The starting design is an 81-residue minibinder with no reliably predicted position on its target, human Stonin-2 (STON2). All structures and outcomes here come from computer predictions of the complex, and none has been measured.

Target sequence: EEEITVDVRDEFSGIVSKGDNQILQHHVLTRIHILSFLSGLAECRLGLNDILVKGNEIVLRQDIMPTTTTKWIKLHECRFHGCVDEDVFHNSRVILFNPLDACRFELMRFRTVFAEKTLPFTLRTATSVNGAEVEVQSWLRMSTGFSANRDPLTQVPCENVMIRYPVPSEWVKNFRRESVLGEKSLKAKVNRGASFGSTSVSGSEPVMRVTLGTAKYEHAFNSIVWRINRLPDKNSASGHPHCFFCHLELGSDREVPSRFANHVNVEFSMPTTSASKASVRSISVEDKTDVRKWVNYSAHYSYQVALGSIW

Starting binder: KTKTVELKVEGMDGPSKEAFRDAMKILEALSKLPGVESVRVWIEDGTVYVIYDPSKTSPEEIIKAIEEAGFKAELVSVEEK

A model of the two together, with the target as the first chain:
């Protein structure tokens, strides 16, 4: 049984503005991996939506992959596995290769650009420092400007959302380490009272409340981390933001750390879609007509929301 | 105001290295012809679709370019946009 699988993974990184999360700068790195089970010497050709190929294709009808986008993208800084004939790529933009059998490997990588104007959600963040009191609030809204959010039947979730609020190391000893569930944290007001400003020696444990997911201090990141398994949530009301709140009160009004975080880190994955709209248009295997062909897309996002310096 | 010509090129009947090489030669020849906007070569049966500007070229000139590249082509149909 002969088969080839092409995995296309986009890695978005960047910096966005504080309020409306306008993209200030970004990079997309696309990696393409191959796993094949092909008999004999199997010379393969991969066709991408490379703008330099637009309109001039050499295909078998059976090699055409389902259309995923009408966009054509620019490939920058292409780097290839040794099995790729780079002279052919330079001359014709054809990705010609002989894959290793039954061995998953990275065929190529390239840089490109984010294909949307907005990210899948916005994260507004407000911070305030008043003496020894620090408050952080965030409001997360799904963006209707992002293409995957426009149709519930074709909606692609953001998975394993992690929002990290860096915290000066001086405050770490005062933080509560427990997870706080979203709905439960709002309903568990007796715990809020006990945790909030109640310590007498080294300051207050922070109060952390979320309307979705969990929030706790994670030592590995030196951050308060708001984790959300999936967005949009299956029970989310349309239009309502998901909220994060943190209040920290130090035991002394005179010691605010000299540093405070100037950004929030956001990280998540999206299955079945690409950030750049990189798309496999065709997969050909020389001298074979009965090869099962699979293409998988995924995207990972990791970016900063710039808050500016408060010092 | 473009037209599409469908041609049949002999000698292509599957995904062989020679068929891909021949298709590349045809594409290169047609891309040099003024008025040709796009070329798609279906190597399974030698079907070639060419979108062209009829004020600059014609199916006869397209066939001639293919023949000068070393291949035999026959006109199948012409469609208006």
């Amino acid at each position: 049984e002969e088969e080839i699988t092409v995995d296309v993974r986009d890695e978005f990184s960047g910096i966005v503005s504080k309020g409306d999360n306008q993209i200030l700068q970004h990079h997309v790195l696309t990696r393409i991996h191959i796993l094949s089970f092909l008999s004999g010497l199997a010379e393969c050709r991969l066709g991408l939506n490379d703008i330099l190929v637009k309109g001039n294709e050499i295909v078998l009808r059976q090699d055409i992959m389902p259309t995923t986008t009408t966009k054509w993208i620019k490939l920058h800084e292409c780097r290839f596995h040794g099995c790729v004939d780079e002279d052919v790529f330079h001359n014709s933009r054809v990705i010609l290769f002989n894959p290793l059998d039954a061995c998953r490997f990275e065929l190529m990588r390239f840089r490109t650009v984010f294909a949307e104007k907005t990210l899948p959600f916005t994260l507004r963040t407000a911070t305030s420092v008043n003496g020894a009191e620090v408050e952080v609030q965030s409001w997360l809204r799904m963006s209707t400007g992002f293409s995957a959010n426009r149709d519930p039947l074709t909606q692609v979730p953001c998975e394993n959302v992690m929002i990290r609020y860096p915290v000066p190391s001086e405050w770490v000893k005062n933080f509560r380490r427990e997870s706080v569930l979203g709905e439960k944290s709002l309903k568990a007001k007796v715990n809020r009272g006990a945790s909030f400003g109640s310590t007498s020696v080294s300051g207050s444990e922070p109060v952390m409340r979320v309307t979705l997911g969990t929030a706790k201090y994670e030592h590995a990141f030196n951050s308060i981390v708001w984790r959300i398994n999936r967005l949009p949530d299956k029970n989310s009301a349309s239009g309502h933001p998901h909220c994060f709140f943190c209040h920290l009160e130090l035991g002394s009004d005179r010691e605010v750390p000299s540093r405070f975080a100037n950004h929030v880190n956001v990280e998540f994955s999206m299955p079945t879609t690409s950030a750049s709209k990189a798309s496999v248009r065709s997969i050909s295997v020389e001298d074979k007509t009965d090869v099962r062909k699979w293409v998988n897309y995924s995207a990972h996002y990791s970016y900063q929301v710039a808050l500016g310096s408060i010092w | 105001k473009t037209k599409t010509v469908e041609l049949k090129v002999e000698g292509m009947d599957g995904p062989s290295k020679e068929a891909f090489r021949d298709a590349m030669k045809i594409l290169e020849a047609l891309s040099k012809l003024p008025g040709v906007e796009s070329v798609r070569v279906w190597i399974e049966d030698g079907t070639v679709y060419v979108i062209y500007d009829p004020s600059k070229t014609s199916p006869e000139e397209i066939i001639k370019a293919i023949e000068e590249a070393g291949f035999k082509a026959e006109l199948v149909s012409v469609e208006e946009k």

## Round 1: Loop, helix and strand

Problem: Might the p.Ser16Thr, p.Phe20Trp and p.Trp42Phe variant be expected to bind the target more poorly?

Solution: No; it is predicted to bind far better, and becomes the running best. The binder now adopts a definite pose. Its Trp20, in the first helix, rests against target Arg45 and Ile58, while its Phe42, in the second strand, meets target Val59 and Arg61. Both aromatic side chains suit these aliphatic residues and arginine stems. Binder Thr16, in a loop, makes no lasting contact. No single substitution can claim the gain.

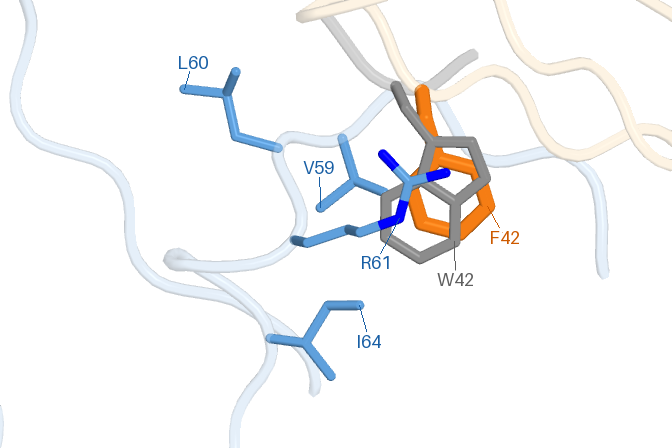
Binder p.Trp42Phe near target Val59 and Arg61, with the old side chain gray, the new one orange and target residues blue. The close-ups each come from a single predicted structure, whose polar contacts are dashed; some don't hold up in repeat predictions, and the text doesn't count them.

## Round 2: Positions 17, 24 and 37

Problem: If p.Lys17Arg, p.Met24Tyr and p.Glu37Lys were made, would binding suffer?

Solution: Yes, predicted binding would suffer badly. In the running best, binder Lys17 and Met24 reach from the helix to target Glu286 and Ile58, respectively, and strand residue Glu37 grazes target Lys54 and Asn56. The variant cannot be placed reliably, leaving no new contacts to interpret, and is dropped.

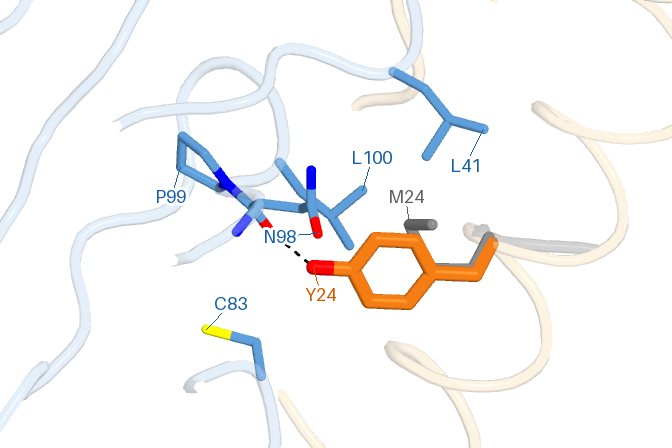
Binder p.Met24Tyr, with the old binder overlaid on the new pose, near target Leu41, Cys83 and Leu100.

## Round 3: Leucine at 20

Problem: Is binding impaired by p.Trp20Leu?

Solution: Yes, severely, according to the prediction, so Trp20 stays. Leucine retains target Ile58 and reaches Leu96, but no longer lies against Arg45. Binder Pro15, Thr16 and Lys17 gain polar contacts, while binder Met24 loses target Ile58 and binder Leu27 loses target Asn56. A broad ring at position 20 may help seat the whole helix.

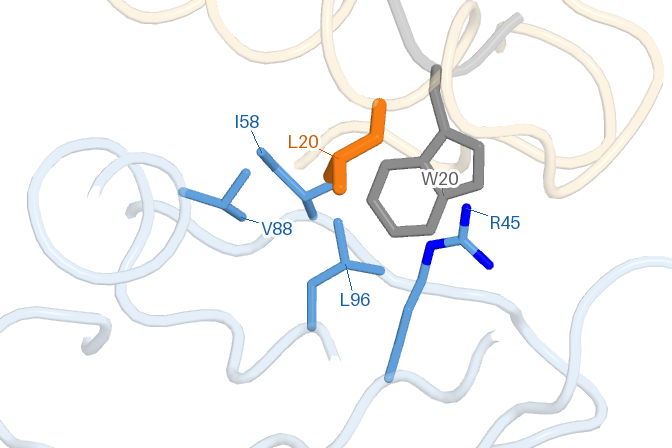
Binder p.Trp20Leu with target Arg45, Ile58 and Leu96.

## Round 4: Positions 17 and 37

Problem: How do p.Lys17Arg and p.Glu37Lys affect this binder compared with the running best?

Solution: The variant probably matches it in predicted binding, and is not kept. Binder Arg17 forms salt bridges with target Glu43 and Glu286, while binder Lys37 only brushes target Asn56. This is round 2 without p.Met24Tyr, which implicates the tyrosine in that collapse. Its rigid ring may not fit where flexible methionine does.

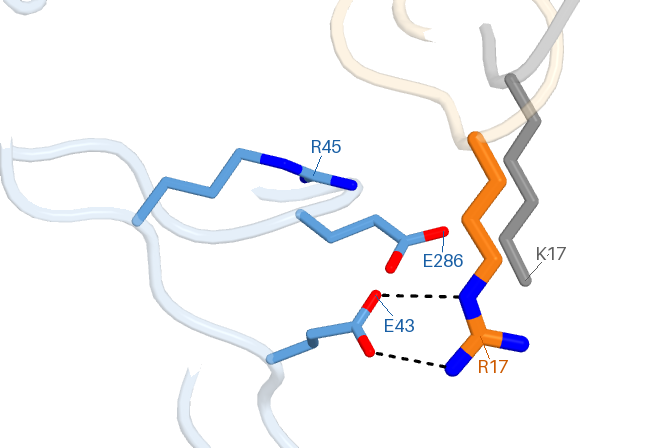
Binder p.Lys17Arg with target Glu43, Arg45 and Glu286.

## Round 5: Positions 24, 27 and 37

Problem: Might the p.Met24Arg, p.Leu27Met and p.Glu37Lys variant bind more poorly?

Solution: No; it is expected to bind better, and all three substitutions carry forward. On the binder helix, Met27 keeps leucine's contacts with target Asn56 and Ile58 and adds Glu57, perhaps through its longer reach. Binder Arg24 gives up target Ile58 and sits near the similarly charged target Arg45. Binder Lys37 stays peripheral, and Thr47 gains a hydrogen bond to target Arg61. This round alone cannot apportion the credit.

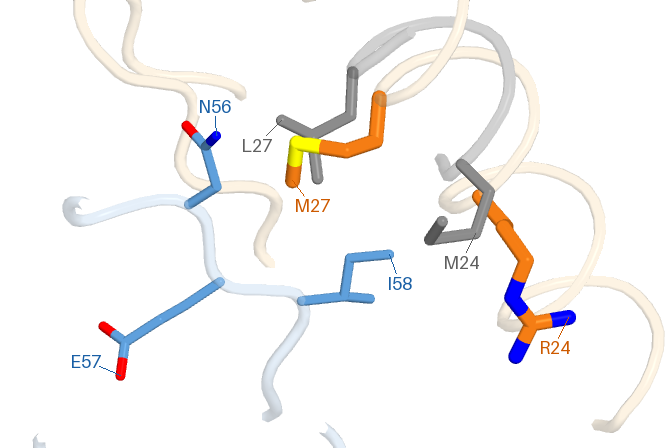
Binder p.Leu27Met and p.Met24Arg with target Asn56, Glu57 and Ile58.

## Round 6: Along the helix

Problem: If p.Lys17Arg, p.Arg24Met and p.Ser31Gln were made, would binding suffer?

Solution: No, predicted binding would hold steady, and the running best stands. Binder Arg17 again pairs with target Glu43 and Glu286, and binder Met24 settles against target Ile58 and Ser92. Binder Gln31, like serine before it, skims target Asn56. The attractive new contacts bring no net gain.

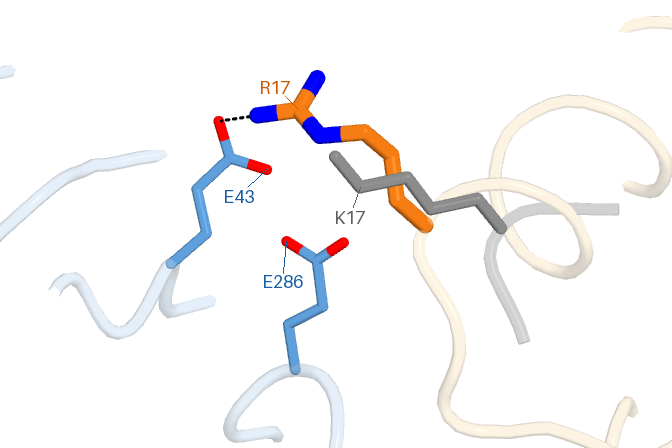
Binder p.Lys17Arg with target Glu43 and Glu286.

## Round 7: Methionine at 24

Problem: Is binding impaired by p.Arg24Met alone?

Solution: No, it is predicted to be preserved, and Arg24 stays. Methionine trades a possible repulsion from target Arg45 for contact with Ile58, yet either flexible side chain seems acceptable. Together with round 4, this points to Met27 as the likeliest source of the gain in round 5, though it is not tested alone.

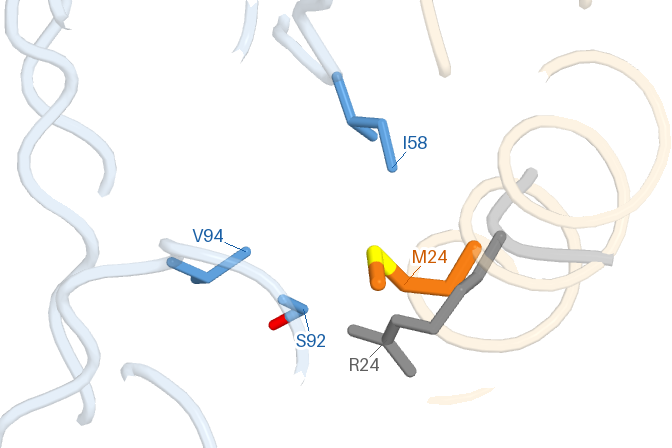
Binder p.Arg24Met with target Ile58, Ser92 and Val94.

## Round 8: Positions 13, 14 and 24

Problem: How does a variant with p.Asp13Ser, p.Gly14Leu and p.Arg24Met compare with the running best?

Solution: It is predicted to underperform, and is set aside. Binder Met24 touches target Ile58 and Ser92 and is neutral on its own, so suspicion falls on the loop substitutions. Neither position holds the target before or after, but neighbouring Pro15 loses target Leu60, and binder Thr47 loses its bond to target Arg61. Glycine and aspartate often support tight turns, so replacing them may reshape the loop.

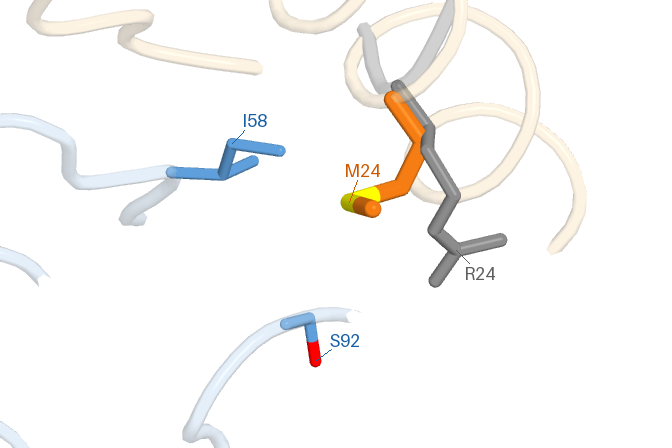
Binder p.Arg24Met with target Ile58 and Ser92.

## Round 9: Positions 16, 20 and 25

Problem: Might the p.Thr16Ser, p.Trp20Tyr and p.Lys25Glu variant bind more poorly?

Solution: No; similar binding is expected, and nothing is carried forward. Binder Tyr20 covers target Arg45 and Ile58 as tryptophan does, and adds a hydrogen bond to target Ser284, while binder Thr47 loses its own to target Arg61. Binder positions 16 and 25 still make no persistent contact. Tyrosine appears able to supply the flat face that leucine lacks.

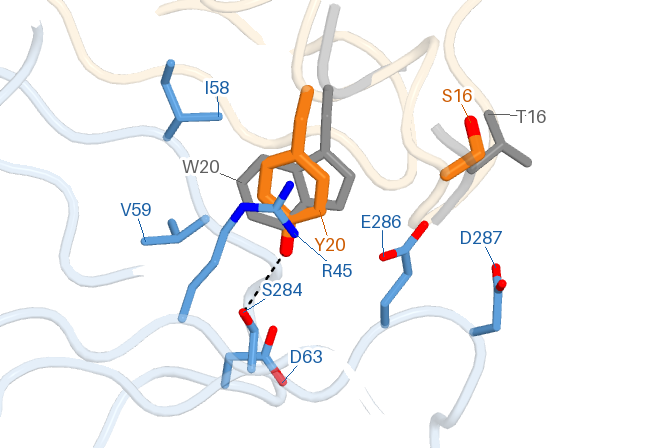
Binder p.Trp20Tyr and p.Thr16Ser with target Arg45, Ile58 and Ser284.

## Round 10: Charges on the helix

Problem: If p.Lys17Arg and p.Arg21Glu were made, would binding suffer?

Solution: No, modelled binding would hold steady, leaving the running best unchanged. Binder Arg17 forms a salt bridge and a backbone hydrogen bond with target Glu286, and binder position 21 stays out of steady contact. Binder Pro15 gains a backbone bond with target Asp287, while binder Thr47 lets go of target Arg61.

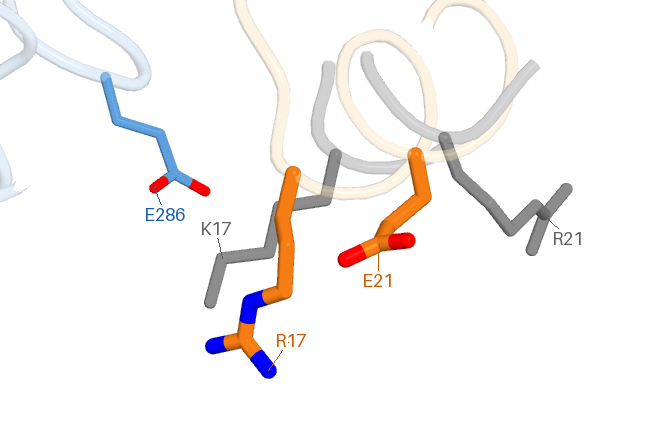
Binder p.Lys17Arg and p.Arg21Glu with target Glu286.

## Round 11: Glutamine at 31

Problem: Is binding impaired by p.Ser31Gln alone?

Solution: No; predicted binding is slightly enhanced, and this becomes the running best. Both serine and glutamine merely graze target Asn56, so the contacts do not explain the gain. The same substitution brings no visible benefit alongside the others in round 6.

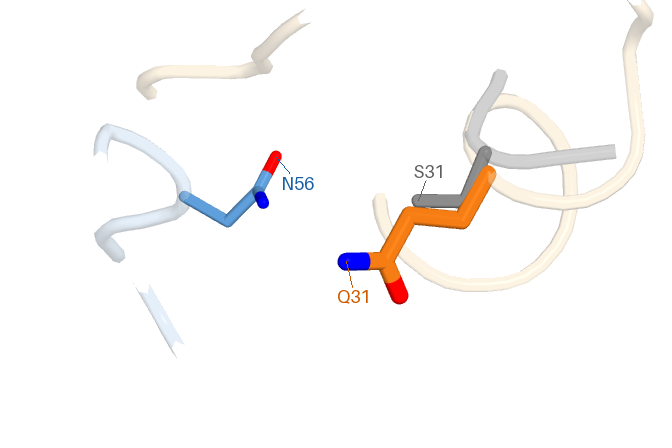
Binder p.Ser31Gln with target Asn56.

## Round 12: Lysines at 20 and 38

Problem: How do p.Trp20Lys and p.Ser38Lys affect this binder compared with the running best?

Solution: The variant is predicted to underperform by a wide margin, and is dropped. Binder Lys20 forms a salt bridge with target Glu286, but gives up tryptophan's packing against target Arg45, Ile58 and Ser284 and brings positive charge near Arg45. On the binder strand, Lys38 keeps target Gly55 and adds Lys54. Round 3 makes the lost ring the likelier cause, although the two substitutions are not separated.

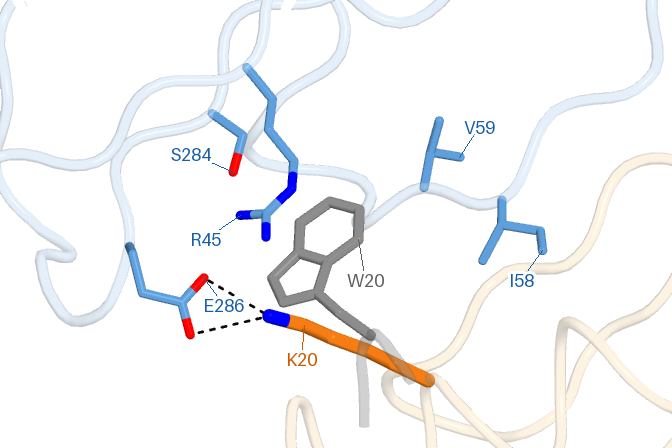
Binder p.Trp20Lys with target Arg45, Ile58, Ser284 and Glu286.

## Round 13: Positions 15, 17 and 24

Problem: Might the p.Pro15Tyr, p.Lys17Arg and p.Arg24Met variant bind more poorly?

Solution: Yes, poorer binding is expected, and the running best stands. Binder Pro15 nestles against target Leu60 and Thr289, whereas tyrosine keeps only Leu60. Binder Trp20 also exchanges target Ser284 for Val94. Binder Arg17 and Met24 make much the same contacts as in earlier neutral rounds, suggesting that the cost lies in replacing the compact, rigid proline.

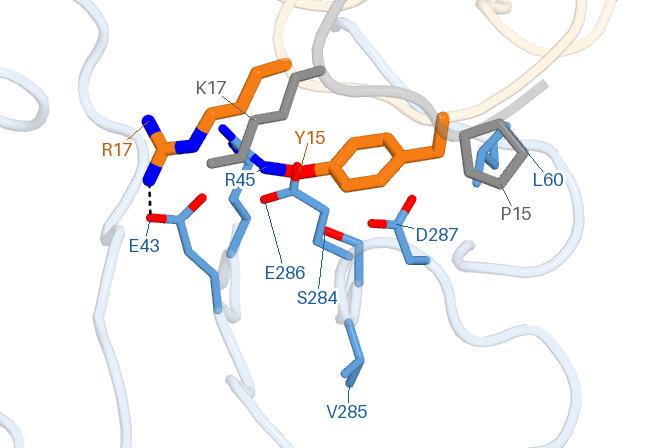
Binder p.Pro15Tyr and p.Lys17Arg with target Glu43, Leu60 and Glu286.

## Round 14: Positions 17, 24 and 51

Problem: If p.Lys17Arg, p.Arg24Met and p.Ile51Phe were made, would binding suffer?

Solution: Yes, predicted binding would suffer slightly, so none is kept. Binder Arg17 adds a salt bridge to target Glu286, and binder Met24 touches target Ile58, as Arg24 now does in the running best. Position 51, in the binder's third strand, has no lasting target contact either way. The contacts leave the decline unexplained, though a bulkier ring might disturb the binder's own fold.

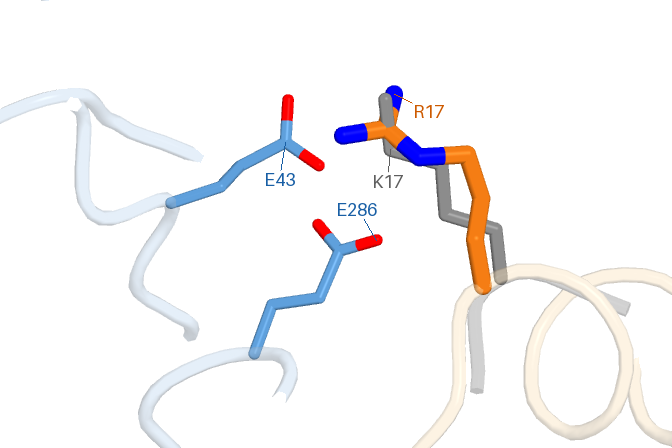
Binder p.Lys17Arg beside target Glu43 and Glu286.

## What this target wants

The best design overall comes from round 11 and is predicted to bind far better than the start, with a confidently modelled interface. It carries p.Ser16Thr, p.Phe20Trp, p.Met24Arg, p.Leu27Met, p.Ser31Gln, p.Glu37Lys and p.Trp42Phe.

Final binder: KTKTVELKVEGMDGPTKEAWRDARKIMEALQKLPGVKSVRVFIEDGTVYVIYDPSKTSPEEIIKAIEEAGFKAELVSVEEK

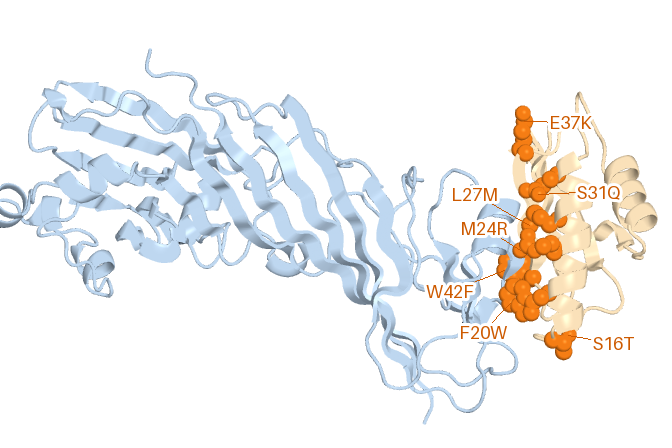
The final complex, with the target pale blue, the binder pale orange and side chains that differ from the start as orange spheres.

The predictions favor a binder that holds the target's Asn56 to Arg61 segment with both a strand and a helix. Binder Val39, Val41 and Ile43 pair backbone to backbone with target Glu57 and Val59, and binder Phe42 lies over target Val59 and Arg61. Salt bridges join binder Arg40 to target Glu57, and binder Glu44 and Asp45 to target Arg61, though no substitution tests them.

On the binder helix, the predictions favor tryptophan, or perhaps tyrosine, at 20 against target Arg45 and Ile58, a flexible methionine or arginine at 24, and probably methionine at 27. Glutamine at 31 offers a slight edge, and either lysine or arginine serves at 17.

They disfavor leucine or lysine at binder position 20, tyrosine at 24 and, less certainly, changes to the Asp13 to Pro15 loop. Extra salt bridges to target Glu43 and Glu286 bring no evident predicted benefit, so close packing around target Ile58 looks like the better priority.